The target is a YbjN domain-containing protein.

Target sequence: MIFATALFAWLTLAGTPDAREEAIRSTQGDVEGYAYDTNVGLRRNGVTWGIVDAVGAGRCRTKFLLEEDHAVTVDWSAVTGVRGVKYEVELLARKPADTVAFELDLEDQARNFGEVFAYLVDACRG

Starting binder sequence: MDIFEKVEEFFEKHPETSERVDEWKDRMVRILAKLEAEDDEEEAEDIAMTASFILAKLKYLVKKEEEA

Structure prediction before any mutation:
């Protein structure tokens, strides 16, 4: 009884590491690090704010801290597309007014953000 | 107060800062040099906006390190 119960519980734990969930958590961490280490702006409704940091706001949610104590939370599972052009990465939404754009100083920074965002959006939808 | 005056005030108030903050101070010095050299008014406005974001980051980093 005790041995079989412990073995079943052990096999359940050992057999179920969710690689996707670990990848989501790790990638959210990368987004947080990039936002902290990079000069990046966030544009919403025609207004651009400097990003000063980012923190996790739960599974598939990132809270971007902006200048003047403003904040924007992105729910990666609600993003309908990621579009990169030159120095910008747009996170598309069902309502166009909910679209946000990230503005970077360098094209390779925008490409890197776009790749990380696209991975996270794809992983969070599934 | 213009961005040069704001940055000067910040540097005077925080003369001794961590290595992390010093990296961002160096970025600020380079951006301000670029701003002074820019003749195109529209580009200068974009550079000034970049400088304002760096200043916001500097203020955030100092506050965060003081709270740690």
């Amino acid at each position: 009884m005790i041995f079989a119960t412990a073995l079943f519980a052990w096999l359940t734990l050992a057999g179920t590491p969710d690689a996707r969930e670990e990848a989501i958590r790790s990638t959210q961490g990368d987004v947080e690090g990039y936002a902290y280490d990079t000069n990046v702006g966030l544009r919403r409704n025609g207004v651009t704010w400097g990003i000063v940091d980012a923190v996790g706001a739960g599974r598939c949610r990132t809270k971007f801290l902006l200048e003047e104590d403003h904040a924007v939370t992105v729910d990666w599972s609600a993003v309908t597309g990621v579009r990169g052009v030159k120095y910008e990465v747009e996170l598309l939404a069902r309502k166009p007014a909910d679209t946000v754009a990230f503005e970077l100083d360098l094209e390779d920074q925008a490409r890197n953000f776009g790749e990380v965002f696209a991975y996270l959006v794809d992983a969070c939808r599934g | 107060m213009d961005i040069f005056e704001k940055v000067e005030e910040f540097f005077e108030k925080h003369p001794e800062t961590s290595e992390r903050v010093d990296e961002w101070k160096d970025r600020m010095v380079r951006i301000l040099a670029k701003l002074e050299a820019e003749d195109d008014e529209e580009e200068a406005e974009d550079i000034a906006m970049t400088a304002s974001f760096i200043l916001a980051k500097l203020k955030y980093l100092v506050k965060k390190e003081e709270e740690a």

All structures and binding changes here are computed predictions, unconfirmed by measurement.

## Candidate 1: A56E

Should the binder adopt A56E, it is predicted to hold the target far more weakly than its parent, the best design so far. A56, on helix 3, only grazes the target's V52 and E67, and with glutamate there the binder has no reliably modelled placement. The longer, acidic side chain probably crowds this spot and repels E67.

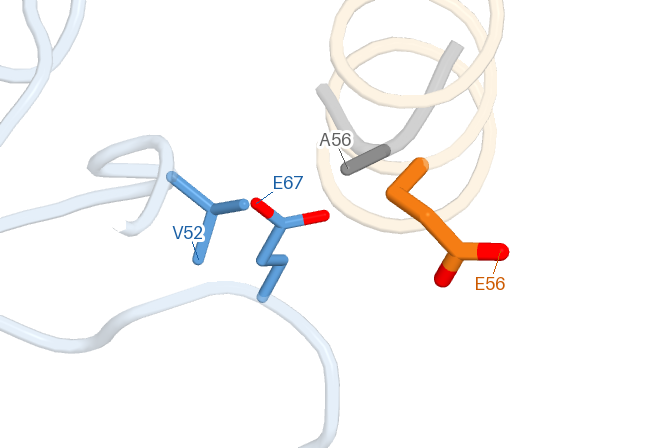
A56E near target V52 and E67, with the old side chain gray, the new one orange and target residues blue. These views use one predicted model apiece and draw its polar contacts as dashes; a bond that most other predictions lack is treated as absent in the text.

## Candidate 2: K57E

Once K57E is introduced, binding is expected to fall far below the parent's. K57, on helix 3, hydrogen bonds to the target backbone at A35, Y36 and V52 and rests against V52. The variant yields no dependable complex, plausibly because glutamate cannot donate hydrogen bonds to backbone carbonyls as lysine does.

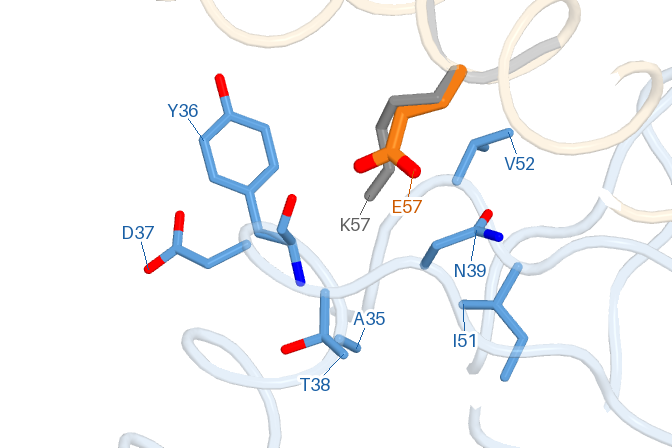
K57E laid onto the parent's pose, with target A35 to N39, I51 and V52.

## Candidate 3: K57R

K57R leaves the predicted hold on the target much looser than the parent's. Arginine keeps the positive charge, yet no convincing bound arrangement emerges. Charge alone therefore seems insufficient: the target backbone around A35, Y36 and V52 may fit lysine's compact amino group but not a broad, flat guanidinium.

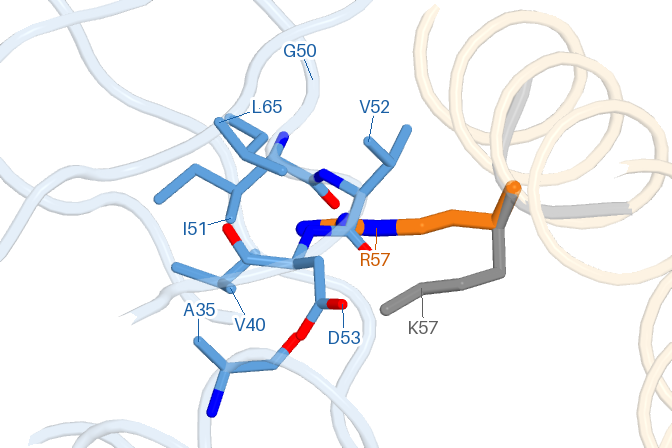
K57R laid onto the parent's pose, with target A35, V40, G50 to D53 and L65.

## Candidate 4: F53H and Y60Q

With the parent as the baseline, F53H and Y60Q together sharply lower predicted affinity. On helix 3, F53 lies against target G41, T48, W49 and G50, while Y60 covers target V52, D53 and L65 and hydrogen bonds to D53. The variant cannot be placed with confidence. Smaller, more polar side chains probably give up useful packing, though neither mutation can be blamed individually.

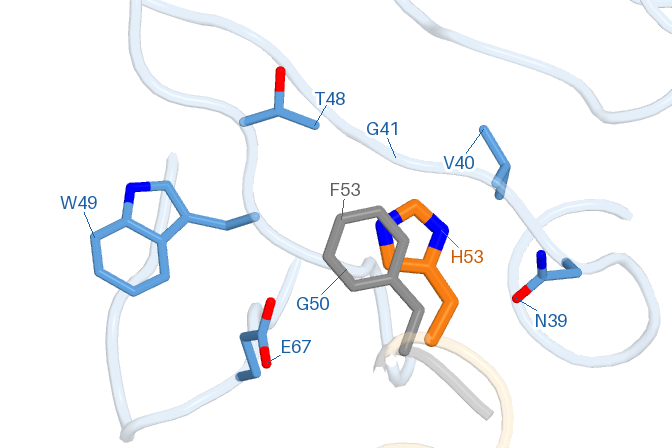
F53H with target N39 to G41, T48 to G50 and E67.

## Candidate 5: K64W

According to the prediction, the K64W variant binds far worse than the parent. K64, near the end of helix 3, forms a salt bridge with target D53. Tryptophan removes the charge and adds bulk, and either could explain why no clear binding mode remains.

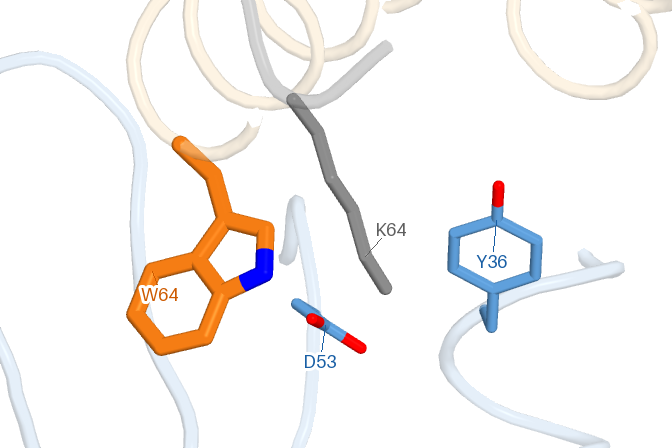
K64W with target Y36 and D53.

## Candidate 6: R20K and F53W

Should R20K and F53W be adopted, the target is predicted to be held more tightly. On helix 2, K20 preserves arginine's contact with target Y36 and salt bridge with D37. W53 keeps target G41, T48 and G50, leaves W49 and reaches N39 and V40, while binder A56 now settles against target E67.

The larger ring may cover this glycine-rich surface better, but the gain belongs to the pair. Both mutations enter the new parent.

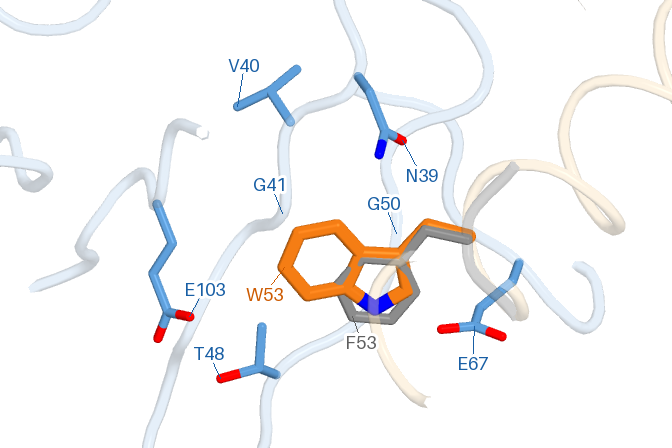
F53W with target N39 to G41, T48, G50, E67 and E103.

## Candidate 7: R30E

Once R30E is made, binding is expected to stay about level with the parent's. Neither side chain at this helix 2 position has a lasting contact with the target, which probably makes the charge reversal tolerable. The parent keeps R30.

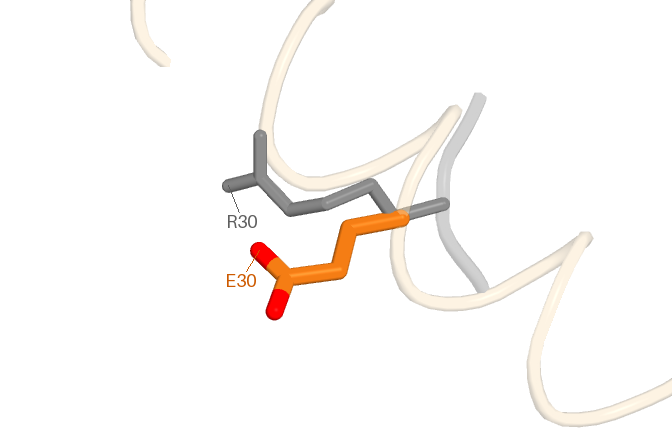
R30E, with no target residue close enough to draw.

## Candidate 8: K64D

K64D leaves the modelled grip far looser than the parent's. Aspartate cannot make lysine's salt bridge to target D53, and no reliable complex is found. An attraction has probably become a repulsion.

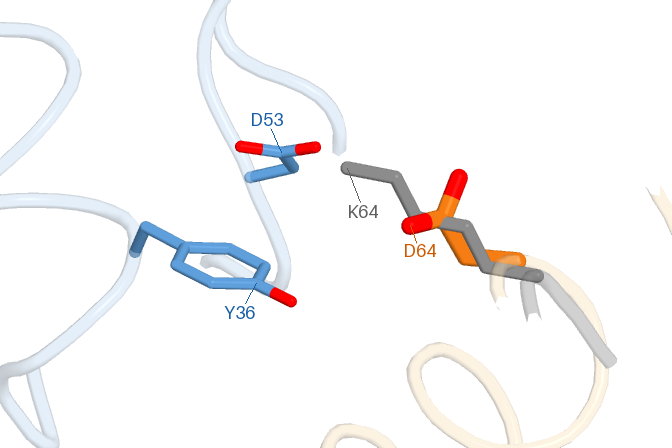
K64D laid onto the parent's pose, with target Y36 and D53.

## Candidate 9: Y60H and K64I

Relative to the parent, Y60H with K64I lowers predicted affinity. H60 retains the packing against target V52 and D53 and the hydrogen bond to D53, but no longer reaches L65. I64 touches target Y36 instead of pairing with D53. That new contact apparently does not repay the losses, whose separate costs are unknown.

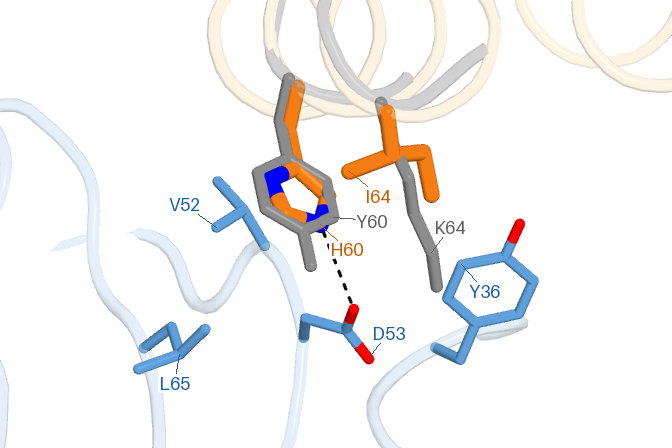
Y60H and K64I with target Y36, V52, D53 and L65.

## Candidate 10: K20Y and W53Y

The variant with K20Y and W53Y is predicted to bind much worse than the parent, and its position on the target is unresolved. Tyrosine at 20 cannot form the salt bridge to target D37. At 53 it offers a smaller ring and a hydroxyl to the surface around target G41 and G50. Either mutation, or both, may be responsible.

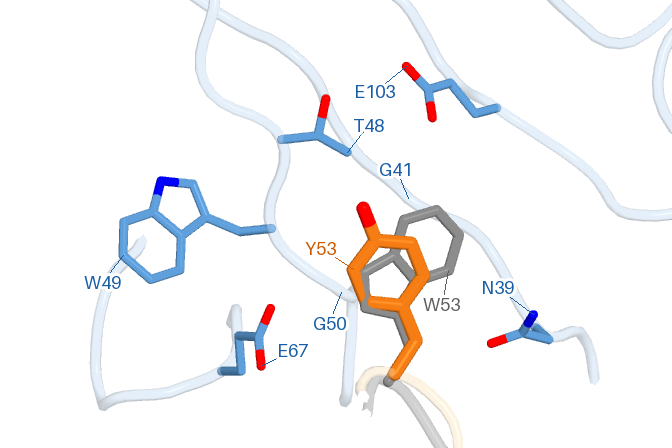
W53Y with target N39, G41, T48 to G50, E67 and E103.

## Candidate 11: E45K

Should E45K be adopted, the target is expected to be held about as tightly as before. This helix 3 position makes no persistent target contact with either charge, so the reversal probably goes unfelt at the interface. The mutation is not carried forward.

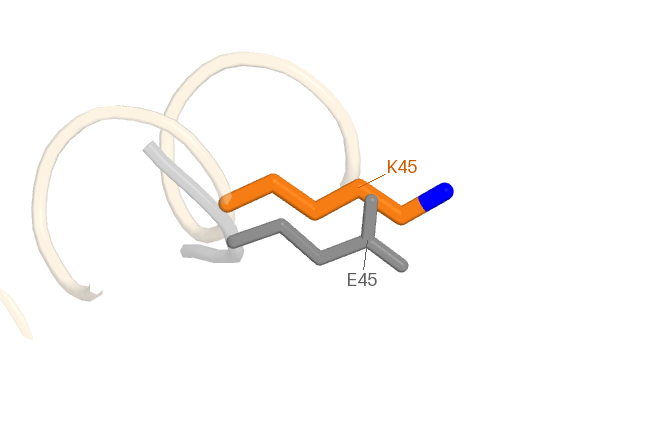
E45K, with no target residue near enough to show.

## Candidate 12: K57E

Once K57E is placed in the current parent, predicted binding again drops steeply. Glutamate cannot reproduce lysine's hydrogen bonds to the backbone of target A35, Y36 and V52, and no trustworthy placement results. Having K20 and W53 in the binder does not compensate.

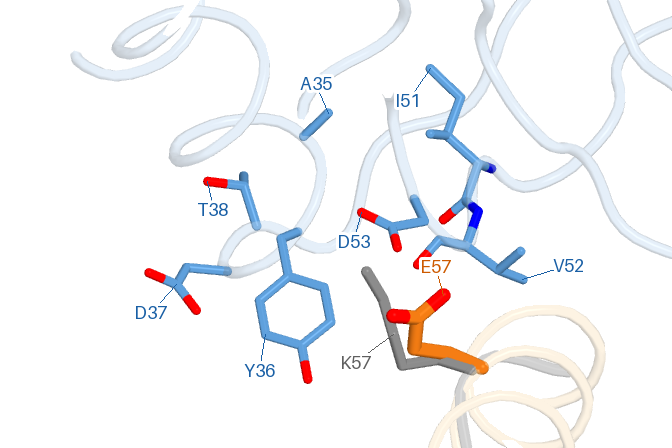
K57E laid onto the parent's pose, with target A35 to T38 and I51 to D53.

## Candidate 13: K20V and R27N

K20V and R27N leave the computed hold far looser than the parent's, with no well-defined complex. Both original helix 2 residues engage target D37, K20 through a salt bridge and R27 through a hydrogen bond to its backbone. K20 also leans on target Y36. The shorter, neutral replacements probably cannot reach these partners, although their effects are not separated.

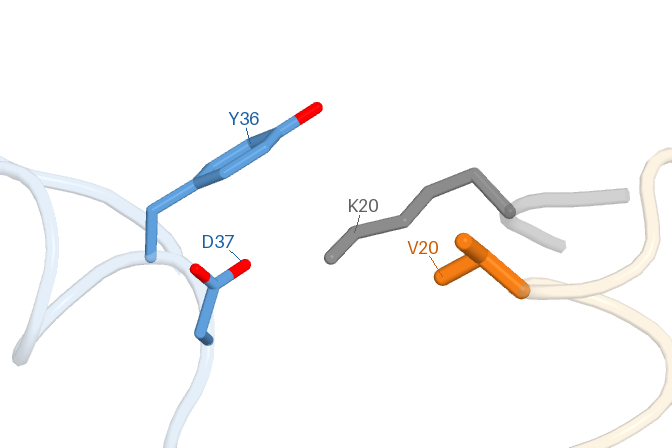
K20V laid onto the parent's pose, with target Y36 and D37.

## Candidate 14: I31A

With the parent as the baseline, I31A raises predicted affinity. Neither isoleucine nor alanine at this helix 2 position touches the target consistently, so the contacts do not explain the gain. A31 joins K20 and W53 in the parent.

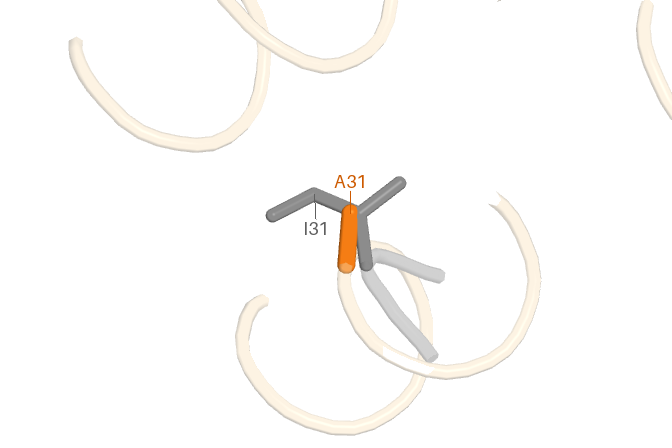
I31A, with no target residue within drawing range.

## Candidate 15: K63R

According to the prediction, the K63R variant binds worse than the parent. K63, on helix 3, has no regular target partner, whereas arginine forms a salt bridge with target D69. The contacts leave the decline unexplained; note that an added salt bridge does not guarantee a better design. K63 stays.

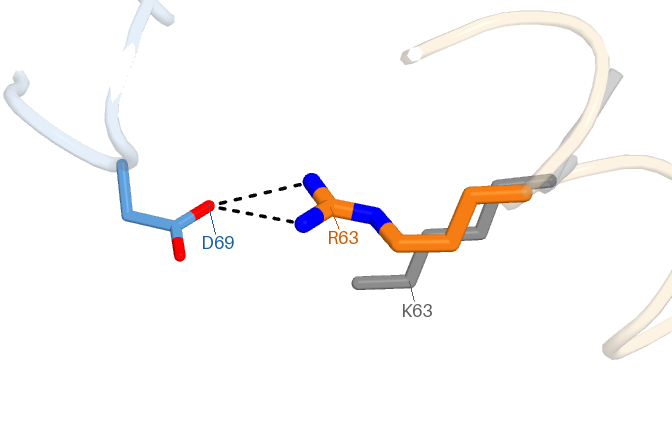
K63R with target D69.

## Candidate 16: W24M and T50E

Should W24M and T50E be adopted, the target is predicted to be held far more weakly. On helix 2, W24 spans target D37, T38 and N39, whereas methionine meets only Y36. On helix 3, T50 makes a backbone hydrogen bond with target N39, whereas glutamate merely rests against N39 and brings its negative charge close to target D105.

Elsewhere in the binder, K20 loses its salt bridge to target D37, I54 loses target N39, and K57 trades the backbone of target V52 for that of I51. Lost ring packing and charge repulsion may both unsettle the interface.

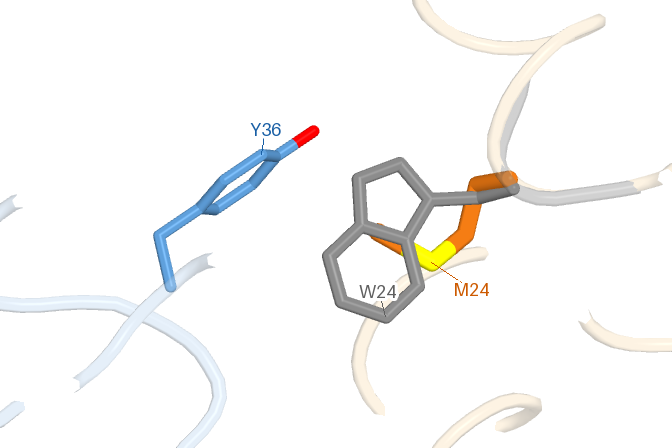
W24M with target Y36, the parent laid onto the variant's pose.

## Candidate 17: R30E

Once R30E is added to the parent carrying A31, binding is again expected to stay roughly level. Position 30 still has no stable target contact with either side chain, and the parent is unchanged.

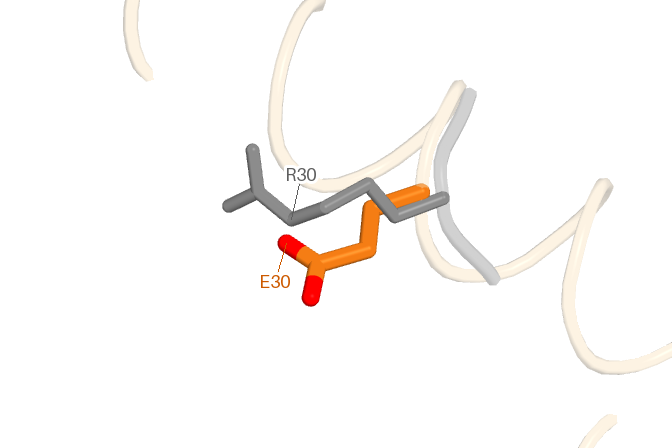
R30E, with no target residue close enough to appear.

## Candidate 18: T50S

T50S leaves the predicted hold on the target tighter than the parent's. Serine keeps the backbone hydrogen bond with target N39 and adds hydrogen bonds to target N39 and D105. Without threonine's methyl group, the hydroxyl may turn more freely toward these partners, and unlike glutamate it can donate a hydrogen bond to D105. S50 is carried forward.

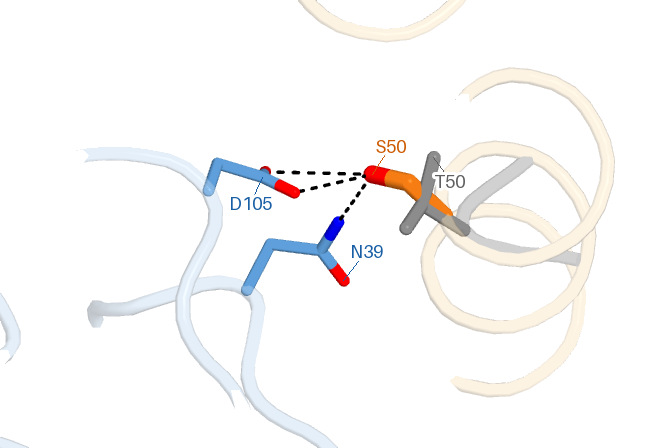
T50S with target N39 and D105.

## Candidate 19: L61F

Against the parent, L61F keeps predicted affinity near baseline. Both side chains at this helix 3 position lie against target Y36. Binder I54 gains a backbone hydrogen bond with target N39, and binder K57 exchanges the backbone of target V52 for that of T38. These shifts appear to bring no net benefit, and L61 stays.

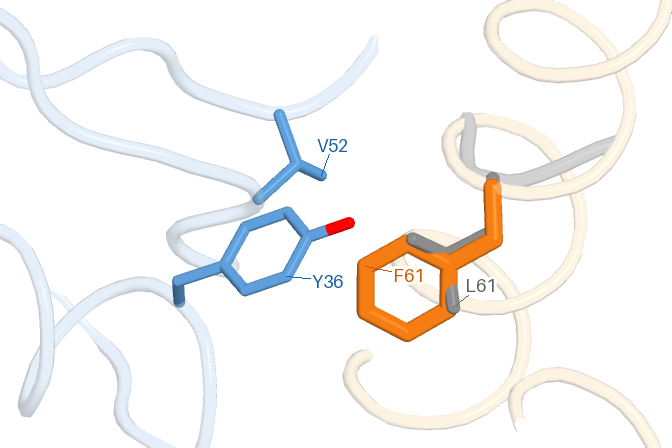
L61F with target Y36 and V52.

## The resulting design

The best design carries R20K, I31A, T50S and F53W. It is predicted to bind far better than the starting binder, and its interface is modelled with confidence.

Final binder sequence: MDIFEKVEEFFEKHPETSEKVDEWKDRMVRALAKLEAEDDEEEAEDIAMSASWILAKLKYLVKKEEEA

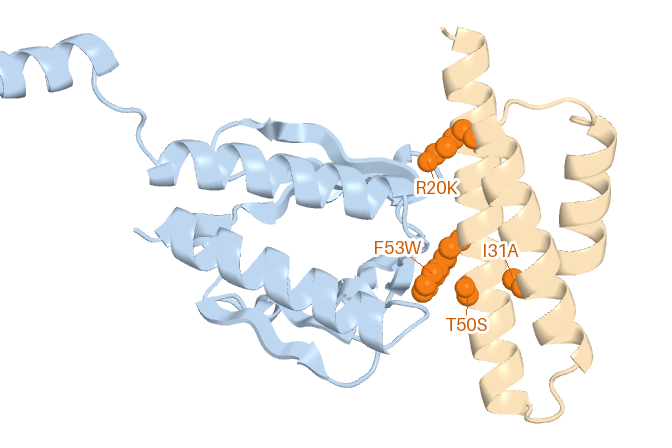
The whole final complex, with the target pale blue, the binder pale orange and side chains that differ from the start as orange spheres.

## What this target wants from a binder

The predictions favor an interface carried by binder helix 3. Position 57 calls for lysine to bond with the target backbone, and position 64 for a positive charge opposite target D53. Large aromatics suit two sites: tryptophan at 53 over target G41 and G50, and tyrosine at 60 against target V52 and D53, though both were varied only alongside other mutations. Small residues suit two others: serine at 50 beside target N39 and D105, and alanine at 56 beside target E67. Binder I54 packs against target N39, and either leucine or phenylalanine at 61 serves against target Y36.

On helix 2, the favored designs present basic residues at 20 and 27 and tryptophan at 24 to the target's Y36 to N39 stretch, again on evidence from paired mutations. Alanine at 31 is preferred for reasons the contacts do not reveal, while charge reversals at binder positions 30 and 45 matter little.

The predictions argue against acidic side chains at 56, 57 and 64, and probably at 50. They also disfavor hydrophobic replacements for K64, and even the seemingly conservative change from lysine to arginine at 57 or 63.